The target is a bacterial HicA family toxin, the toxic half of a toxin-antitoxin pair. Its binding site spans a loop from a serine- and glycine-rich stretch, neighbouring strands and a helix. The binder is an antibody Fv. All structures and binding effects here are computed, not measured.

Target sequence: MSKWDKLLEKIGSLSKDMRFDELRKVLESYGYRMSQPKGGSSHCTFRKEGCRPVTIPKHEPIKKVYVEMVKEVIESEVDTDDAE

Starting design: VH: EVQLQESGPSLVKPSQTLSLTCSVTGDSVTSGIWSWIRKFPGNKLEYMGYIEGSGVTLYHPSLKSRISITRDTSKNQHYLQLSSVTTEDTATYYCANLFDDYWGEGTLVTVSA VL: DIVLTQSPATLSVTPGDSVSLSCRASQSVLQLLHWYQQKSHESPRLLIKYANELESGIPSRFSGSGSGTDFTLSINSVETEDFGMYFCQQSYGDPRTFGGGTKLEIK

Predicted structure:
């Protein structure tokens, strides 16, 4: 099982051990760009043209509701691809 | 202790630009999400928009053509500008960080000829 | 915009009564729903975050429940200092929005 497959499995199961960087990698793989200032912020906003922004706290452990939010993004992207 | 204080004029004429300052002490404006909220007569709250630590903003769509939220990191302040005001913009304006539950005291701004 | 509909608009009670305030979202906000109290001449104060997490320093007579579209704020044995406005607020979508509020007043 690839690192990517394991990451998607963690999100699908709403893992309580999600790290911020793991969620960032998933969102970026679906075309979101992170905005983060020098000096740090407690939250990061991920933006994709035509999509709602996704704002996630950087503090770990990541609350389950944010894992669930990213899961919804993944499911939305998969549903669009299924239209083929 | 984190404290937020709004400052600016209490009376603004129609068609002018409303300008408010939020001064933050006890935390850095480069950290977190710094919001402007207003309360209309009749106890309705509107989330006007925010500026995050990166400098990126997000505005309520109904205000997008008239609103600007900016910051000055050296003064640890953030600002609201609302152009072309009408009497319907009369409200108590709050600066806030809703994630950490910090609110300013609020400032009443009356728009009147 | 995600519309939050609070009911009732006004709730008249006697101190000691237990009450429930409703907030219904026009679409799922997961548990990104928060409850605020605002008393006369005061700034809003966070009571409950993430639907059911009691904020530090808030009395345990306050509790929250719900997920998705239907949320409830409960006050067990209302005290005189509890009268005022109550607002729900969602942080799931943009713009972030508040409900219309429920006024809790003395009967």
């Amino acid at each position: 099982m690839s690192k990517w497959d394991k990451l998607l499995e963690k999100i699908g199961s709403l893992s309580k051990d999600m790290r911020f960087d793991e969620l960032r990698k998933v969102l970026e793989s679906y075309g979101y760009r992170m905005s983060q200032p020098k000096g740090g912020s407690s939250h990061c906003t991920f933006r994709k043209e035509g999509c709602r922004p996704v704002t996630i706290p950087k503090h770990e452990p990541i609350k389950k509701v944010y894992v669930e939010m990213v899961k919804e993004v993944i499911e939305s992207e998969v549903d669009t691809d299924d239209a083929e | 202790e984190v404290q937020l204080q709004e400052s600016g004029p209490s009376l603004v004429k129609p068609s002018q630009t409303l300008s408010l300052t939020c001064s933050v002490t006890g935390d850095s404006v480069t950290s977190g999400i710094w919001s402007w909220i207003r309360k209309f007569p009749g106890n309705k709250l509107e989330y006007m928009g925010y500026i995050e630590g990166s400098g990126v903003t997000l505005y309520h769509p109904s205000l997008k053509s008239r609103i600007s939220i900016t910051r000055d990191t050296s003064k640890n302040q953030h600002y609201l500008q609302l152009s072309s005001v009408t009497t319907e913009d009369t409200a108590t304006y709050y600066c806030a960080n809703l994630f950490d539950d910090y609110w300013g005291e609020g400032t009443l701004v009356t728009v009147s000829a | 915009d995600i519309v939050l509909t609070q009911s009732p608009a006004t709730l008249s009670v006697t101190p000691g009564d237990s009450v429930s305030l409703s907030c219904r979202a026009s679409q799922s906000v997961l548990q990104l729903l928060h409850w605020y109290q605002q008393k006369s001449h005061e700034s809003p104060r966070l009571l409950i975050k993430y639907a059911n997490e009691l904020e530090s320093g808030i009395p345990s007579r306050f509790s929250g429940s719900g997920s998705g579209t239907d949320f409830t704020l409960s006050i067990n044995s209302v005290e005189t200092e509890d009268f005022g406005m109550y607002f729900c607020q969602q942080s799931y979508g943009d713009p972030r929005t508040f409900g219309g509020g429920t006024k809790l007043e003395i009967k």

Numbering runs sequentially along each chain rather than by an antibody scheme. Binder residues carry the label VH or VL, and unlabelled residues belong to the target. At the start, VH faces the loop around Pro37 and the strand bearing His43 and Thr45, while VL covers Lys63 and the helix from Val65 to Glu72.

## Trial 1

Does VH Val56Ile/Leu58Ser with VL Glu53Lys make the association less stable?

Prediction: Yes, far less stable, so the starting design stays.

VH Val56 originally rests against Arg47, VH Leu58 against Pro53, and VL Glu53 forms a salt bridge with Lys63. The variant has no reliable pose. Setting lysine opposite lysine may cause repulsion, and serine offers proline little nonpolar surface.

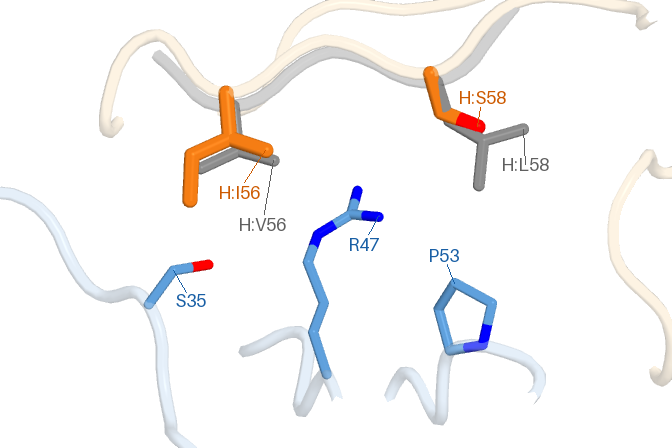
VH Val56Ile/Leu58Ser overlaid on the earlier pose near Arg47 and Pro53, with old side chains gray, new ones orange and target residues blue. Throughout, dashed lines are the polar contacts of just the one model drawn; the description keeps to bonds found in a majority of the models.

## Trial 2

If I may ask, does VH Gly32Asn/Ser54Asp with VL Gly93Ser loosen the hold on the target?

Prediction: No, the hold becomes firmer, and these replacements carry forward.

VH Asn32 trades glycine's backbone hydrogen bond to Ser41 for a bond to Ser42. VH Asp54 keeps the packing against Gln36 and Pro37 and adds a hydrogen bond to Ser35. VL Ser93 newly bonds to Arg52. Together, these polar contacts seem to outweigh the lost packing between VH Val56 and Arg47.

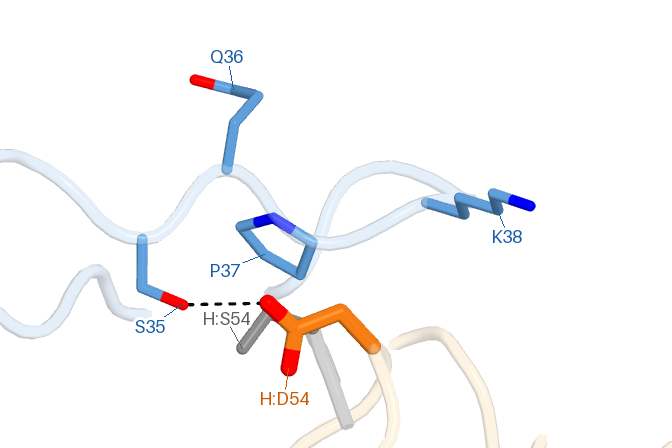
VH Ser54Asp beside Ser35, Gln36, Pro37 and Lys38.

## Trial 3

Where does VH Ile33Tyr/Gly53Tyr land relative to the best design so far?

Prediction: Above it, and it takes over.

VH Tyr33 retains the packing on His43 and adds hydrogen bonds to Thr45 and the strand's backbone. Where glycine only grazed Pro37, VH Tyr53 lies across Ser35, Gln36, Pro37 and Ser41 and bonds to the Ser35 backbone. Tyrosine's broad ring and hydroxyl plausibly suit this exposed surface, although VH Glu52 loses its bond to Thr45.

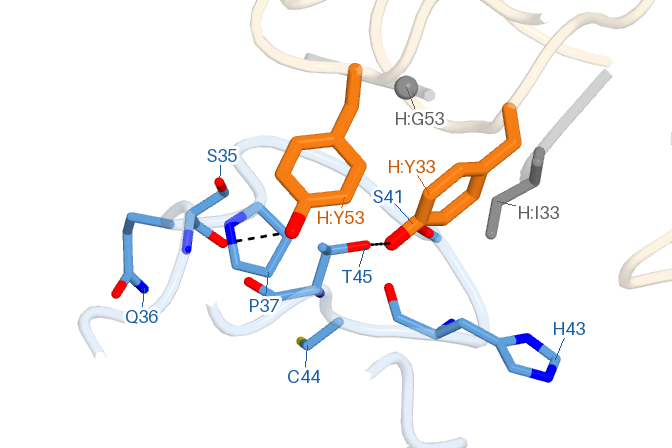
VH Gly53Tyr/Ile33Tyr with Ser35, Pro37, His43 and Thr45.

## Trial 4

Would switching to VH Tyr53Ser/Val56Ile improve our binder?

Prediction: No, it is a lateral change and is not kept.

VH Ser53 touches only Pro37, while VH Ile56 packs against Arg47, which valine now scarcely reaches. The gain may offset the loss, or the tyrosine may matter less than its contacts suggest.

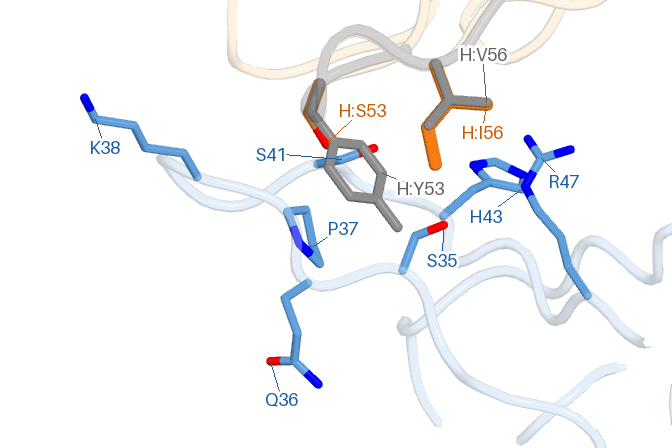
VH Tyr53Ser/Val56Ile near Ser35, Pro37 and Arg47.

## Trial 5

What consequence does VH Ser31Glu with VL Leu30Met/Asp94Gly have for binding?

Prediction: Binding becomes much weaker, so nothing is kept.

VH Glu31 keeps the backbone bond with Ser41 but loses the packing on Gly39. VL Met30 touches the same helix residues as leucine, and VL Gly94 gives up a marginal contact with Thr55. These small changes do not explain so large a drop.

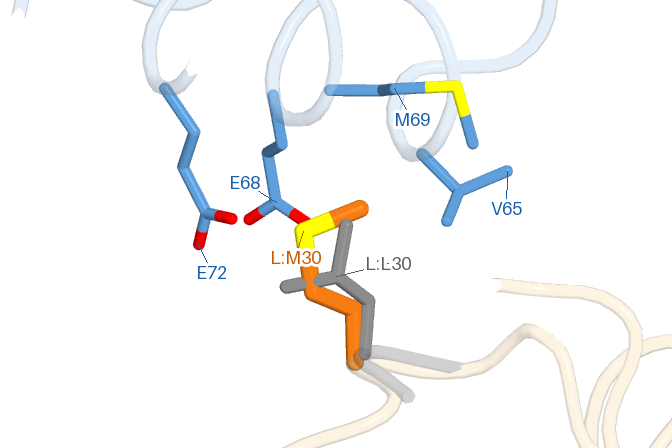
VL Leu30Met against Val65, Glu68, Met69 and Glu72.

## Trial 6

Does VH Asp54Ser with VL Leu30Asn/Tyr50Lys destabilize the association?

Prediction: Yes, severely, and the variant is dropped.

No dependable pose emerges. VH Asp54 only brushes Ser35 in the best design so far, but VL Leu30 covers Val65 and Met69, and VL Tyr50 packs against Lys63, Val65 and Tyr66. Polar and charged side chains probably suit this largely nonpolar patch poorly.

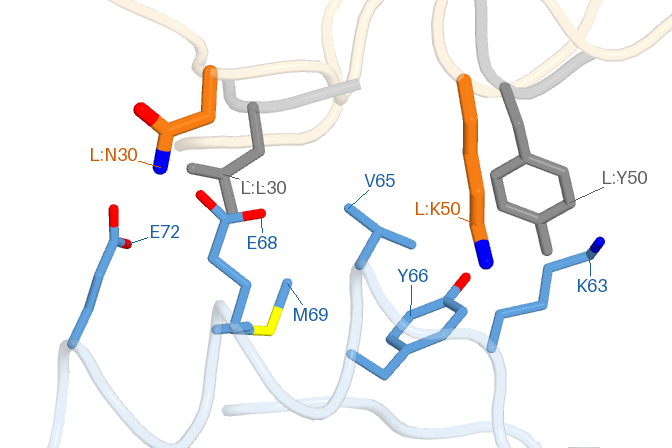
VL Tyr50Lys/Leu30Asn overlaid on the earlier pose near Lys63, Val65, Tyr66 and Met69.

## Trial 7

Might VH Phe99Leu with VL Gln27Trp/Tyr92Pro reduce the binder's hold?

Prediction: Yes, greatly, so the best design so far stands.

Beforehand, VH Phe99 lies against His43 and Thr55, VL Gln27 grazes Arg52, and VL Tyr92 hydrogen-bonds to Glu72. The variant cannot be placed with confidence. Proline cannot supply that bond and may distort its loop, though the replacements cannot be judged separately.

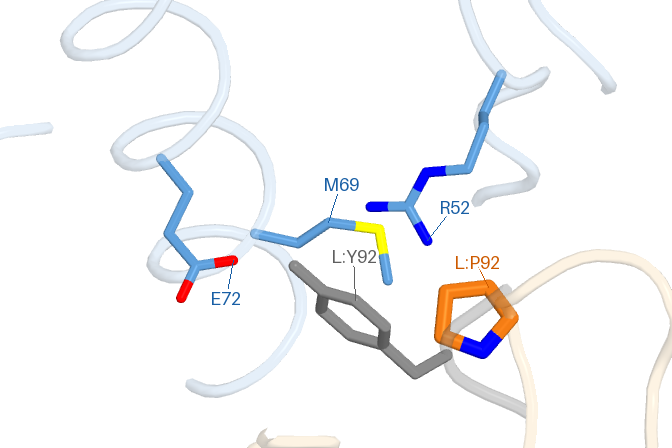
VL Tyr92Pro overlaid on the earlier pose near Arg52, Met69 and Glu72.

## Trial 8

Where does VH Tyr53Ser/Asp101Asn with VL Glu53Val stand against the best design so far?

Prediction: Below it, so it is set aside.

VH Ser53 barely reaches Gln36, and VH position 101 makes no steady contact either way. VL Val53 loses the salt bridge to Lys63, and VL Tyr50 slips off Val65. Since VH Tyr53Ser was tolerated in trial 4, the missing salt bridge is a reasonable suspect.

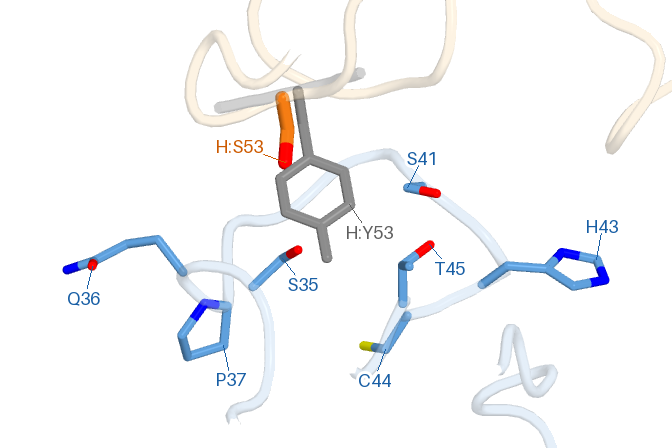
VH Tyr53Ser beside Ser35, Gln36 and Pro37.

## Trial 9

Would adopting VH Tyr50Glu/Glu52Gln/Tyr53Trp be an improvement?

Prediction: No, a setback, and it is not adopted.

VH Glu50 loses tyrosine's faint contacts with Thr45 and Arg47. VH Gln52 gives up the bond to Ser35 and turns a salt bridge with Arg47 into a hydrogen bond, though VH Asp54 now pairs with that arginine. VH Trp53 still covers the loop but no longer bonds to the Ser35 backbone. The lost hydrogen bonds may account for the decline.

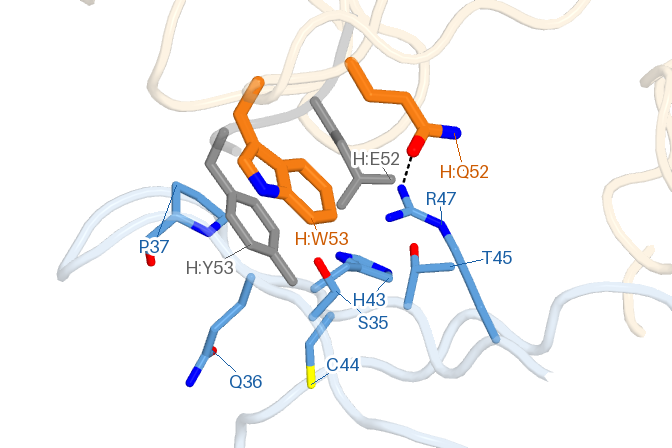
VH Tyr53Trp/Glu52Gln near Ser35, Pro37, Thr45 and Arg47.

## Trial 10

What does VH Tyr33Ile with VL Gln31Trp do to binding?

Prediction: Binding becomes far weaker, and both are discarded.

There is no trustworthy pose. Isoleucine cannot reproduce the side-chain hydrogen bonds of VH Tyr33 to the target strand, yet earlier designs docked with it. That casts suspicion on VL Trp31, which may crowd Val65 where glutamine barely touched.

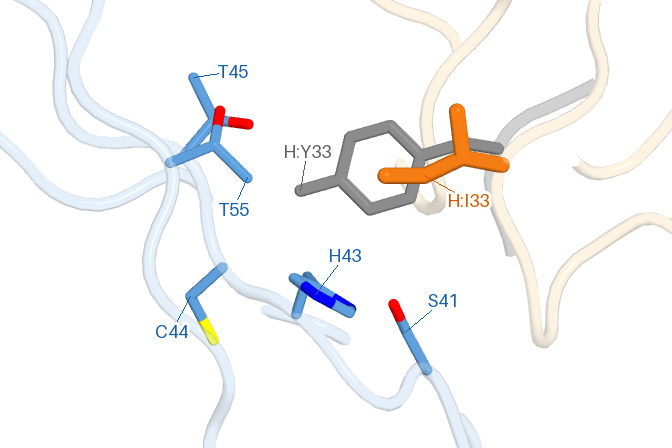
VH Tyr33Ile overlaid on the earlier pose near His43, Thr45 and Thr55.

## Trial 11

Does VH Tyr53Phe with VL Leu30Arg/Leu32Ala make the complex less stable?

Prediction: Yes, much less stable, so none carries forward.

The variant finds no convincing pose. VH Phe53 lacks tyrosine's hydroxyl, but even serine was tolerated there. The likelier trouble is on the helix, where VL Arg30 brings charge toward Val65 and Met69, and VL Ala32 shortens a side chain that covered Val65 and Tyr66.

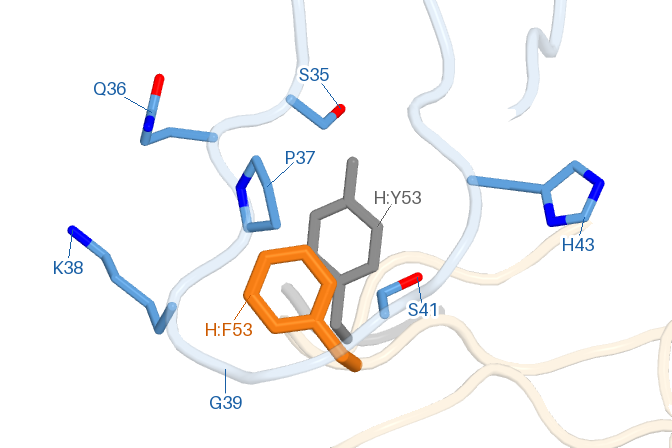
VH Tyr53Phe overlaid on the earlier pose near Ser35, Gln36, Pro37 and Ser41.

## Trial 12

May I ask whether VL Gln31Leu/Leu32Lys/Tyr50Phe weakens the hold?

Prediction: Yes, sharply, and the variant is left behind.

Its placement is unresolved. VL Gln31 had only a glancing contact with Val65. VL Lys32 would put a charge where leucine met Val65 and Tyr66, probably a poor match, and VL Phe50 cannot hydrogen-bond to Tyr66 as tyrosine did.

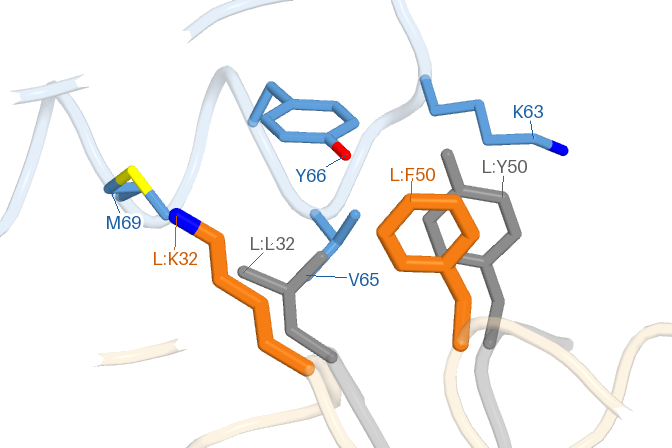
VL Tyr50Phe/Leu32Lys overlaid on the earlier pose near Lys63, Val65, Tyr66 and Met69.

## Trial 13

Where does VH Ser31Asn with VL Tyr50Phe/Glu53Asp land against the best design so far?

Prediction: Below it, so it is not kept.

VH Asn31 bonds to the backbone of Gly39 and Gly40 instead of Ser41. VL Asp53 preserves the Lys63 salt bridge. VL Phe50 keeps its packing but loses the hydrogen bond to Tyr66, a possible cost. Because this variant still docks, the phenylalanine alone probably does not explain trial 12.

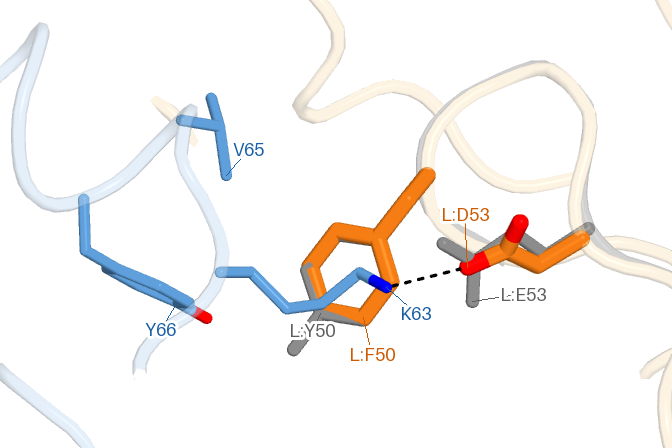
VL Tyr50Phe/Glu53Asp against Lys63, Val65 and Tyr66.

## Trial 14

Would changing to VH Tyr33Gln/Phe99Arg with VL Gln27Asp improve our binder?

Prediction: Yes, an improvement, and it becomes the best design so far.

VH Gln33 gives up tyrosine's contacts with His43 and Thr45, and VL Asp27 loses a faint touch on Arg52. VH Arg99 still packs against His43 and now hydrogen-bonds to Thr55. Nearby, VH Glu52 leaves Arg47 and regains Thr45, while VH Thr30 settles against Lys38. The benefit may come from this rearrangement as a whole.

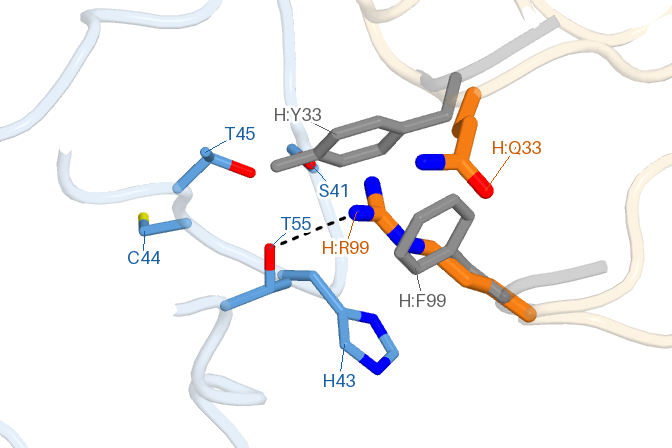
VH Tyr33Gln/Phe99Arg near His43, Thr45 and Thr55.

## Trial 15

What consequence does VH Thr30Ser/Ser31Asn/Glu52Arg have for binding?

Prediction: Binding becomes much weaker, so all are dropped.

No reliable pose results. Beforehand, VH Thr30 holds Lys38, VH Ser31 bonds to Ser41, and VH Glu52 bonds to Thr45. Arginine at VH 52 would be both bulky and repelled by nearby Arg47, making it a plausible cause.

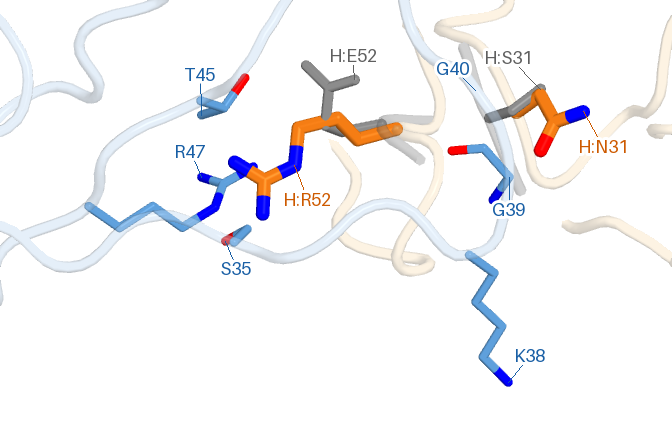
VH Ser31Asn/Glu52Arg overlaid on the earlier pose near Gly39, Thr45 and Arg47.

## Trial 16

Does VH Asp54Glu with VL Tyr92Gly make the association less stable?

Prediction: Yes, far less stable, and neither is kept.

The variant lacks a credible pose. VH Asp54 bonds to Ser35 and pairs with Arg47, and glutamate keeps the charge but may reach too far. VL Gly92 removes the whole side chain that packed against and bonded to Glu72. Either could be responsible.

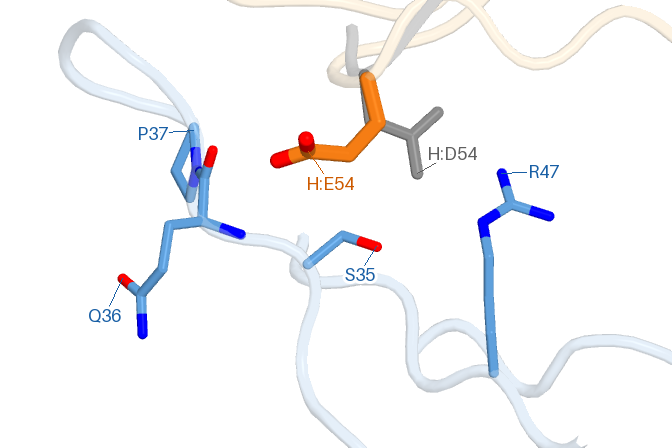
VH Asp54Glu overlaid on the earlier pose near Ser35, Gln36, Pro37 and Arg47.

## Trial 17

If you don't mind the question, does VH Thr30Val/Tyr53Arg with VL Asp94His reduce the hold?

Prediction: Yes, greatly, so the best design so far remains.

The pose is too uncertain to read. VH Thr30 had packed against Lys38, VL Asp94 had grazed Pro53, and VH Tyr53 had spanned the loop and strand, bonding to the backbone of Ser35 and Thr45. Arginine there, plus a lost acid, may sit badly against a site rich in positive charge.

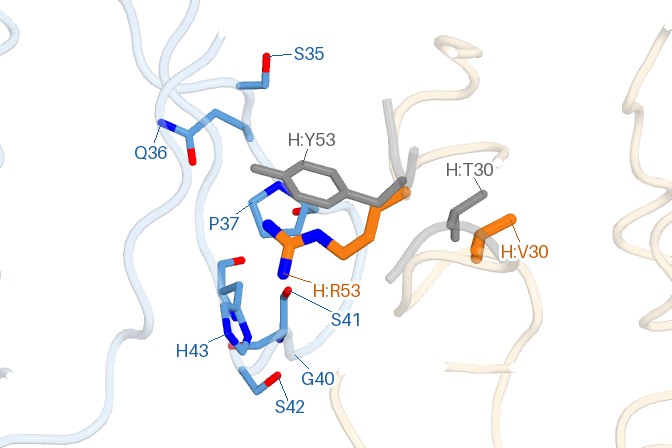
VH Tyr53Arg/Thr30Val overlaid on the earlier pose near Ser35, Pro37, Ser41 and His43.

## What the predictions favor

The best design overall comes from trial 14 and carries VH Gly32Asn/Ile33Gln/Gly53Tyr/Ser54Asp/Phe99Arg with VL Gln27Asp/Gly93Ser. It is predicted to bind far better than the start, with moderate confidence in its interface.

Final design: VH: EVQLQESGPSLVKPSQTLSLTCSVTGDSVTSNQWSWIRKFPGNKLEYMGYIEYDGVTLYHPSLKSRISITRDTSKNQHYLQLSSVTTEDTATYYCANLRDDYWGEGTLVTVSA VL: DIVLTQSPATLSVTPGDSVSLSCRASDSVLQLLHWYQQKSHESPRLLIKYANELESGIPSRFSGSGSGTDFTLSINSVETEDFGMYFCQQSYSDPRTFGGGTKLEIK

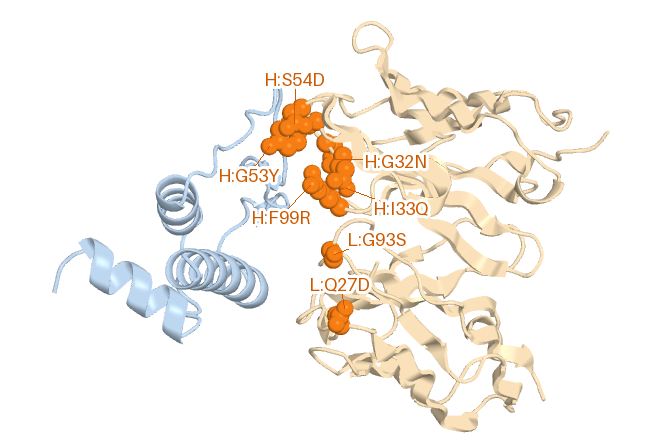
The final complex, with the target pale blue, the binder pale orange and side chains that differ from the start as orange spheres.

Every trial combines replacements, so preferences at single positions remain inferences. On the helix, the predictions favor leucines at VL 30 and 32 over Val65 and Met69, and tyrosines at VL 50 and 92 to bond with Tyr66 and Glu72. An acid at VL 53 pairs with Lys63.

On the loop and strands, they favor hydrogen-bonding side chains: VH Thr30 and Ser31 at Lys38 and Ser41, VH Glu52 at Thr45, and VH Asp54 between Ser35 and Arg47. VH Tyr53 covers the loop, though serine can be tolerated, and VH Arg99 suits His43 and Thr55.

The predictions argue against placing positive charge near Lys63 or Arg47, shrinking or charging the leucines on the helix, and removing the VL tyrosines that bond to it.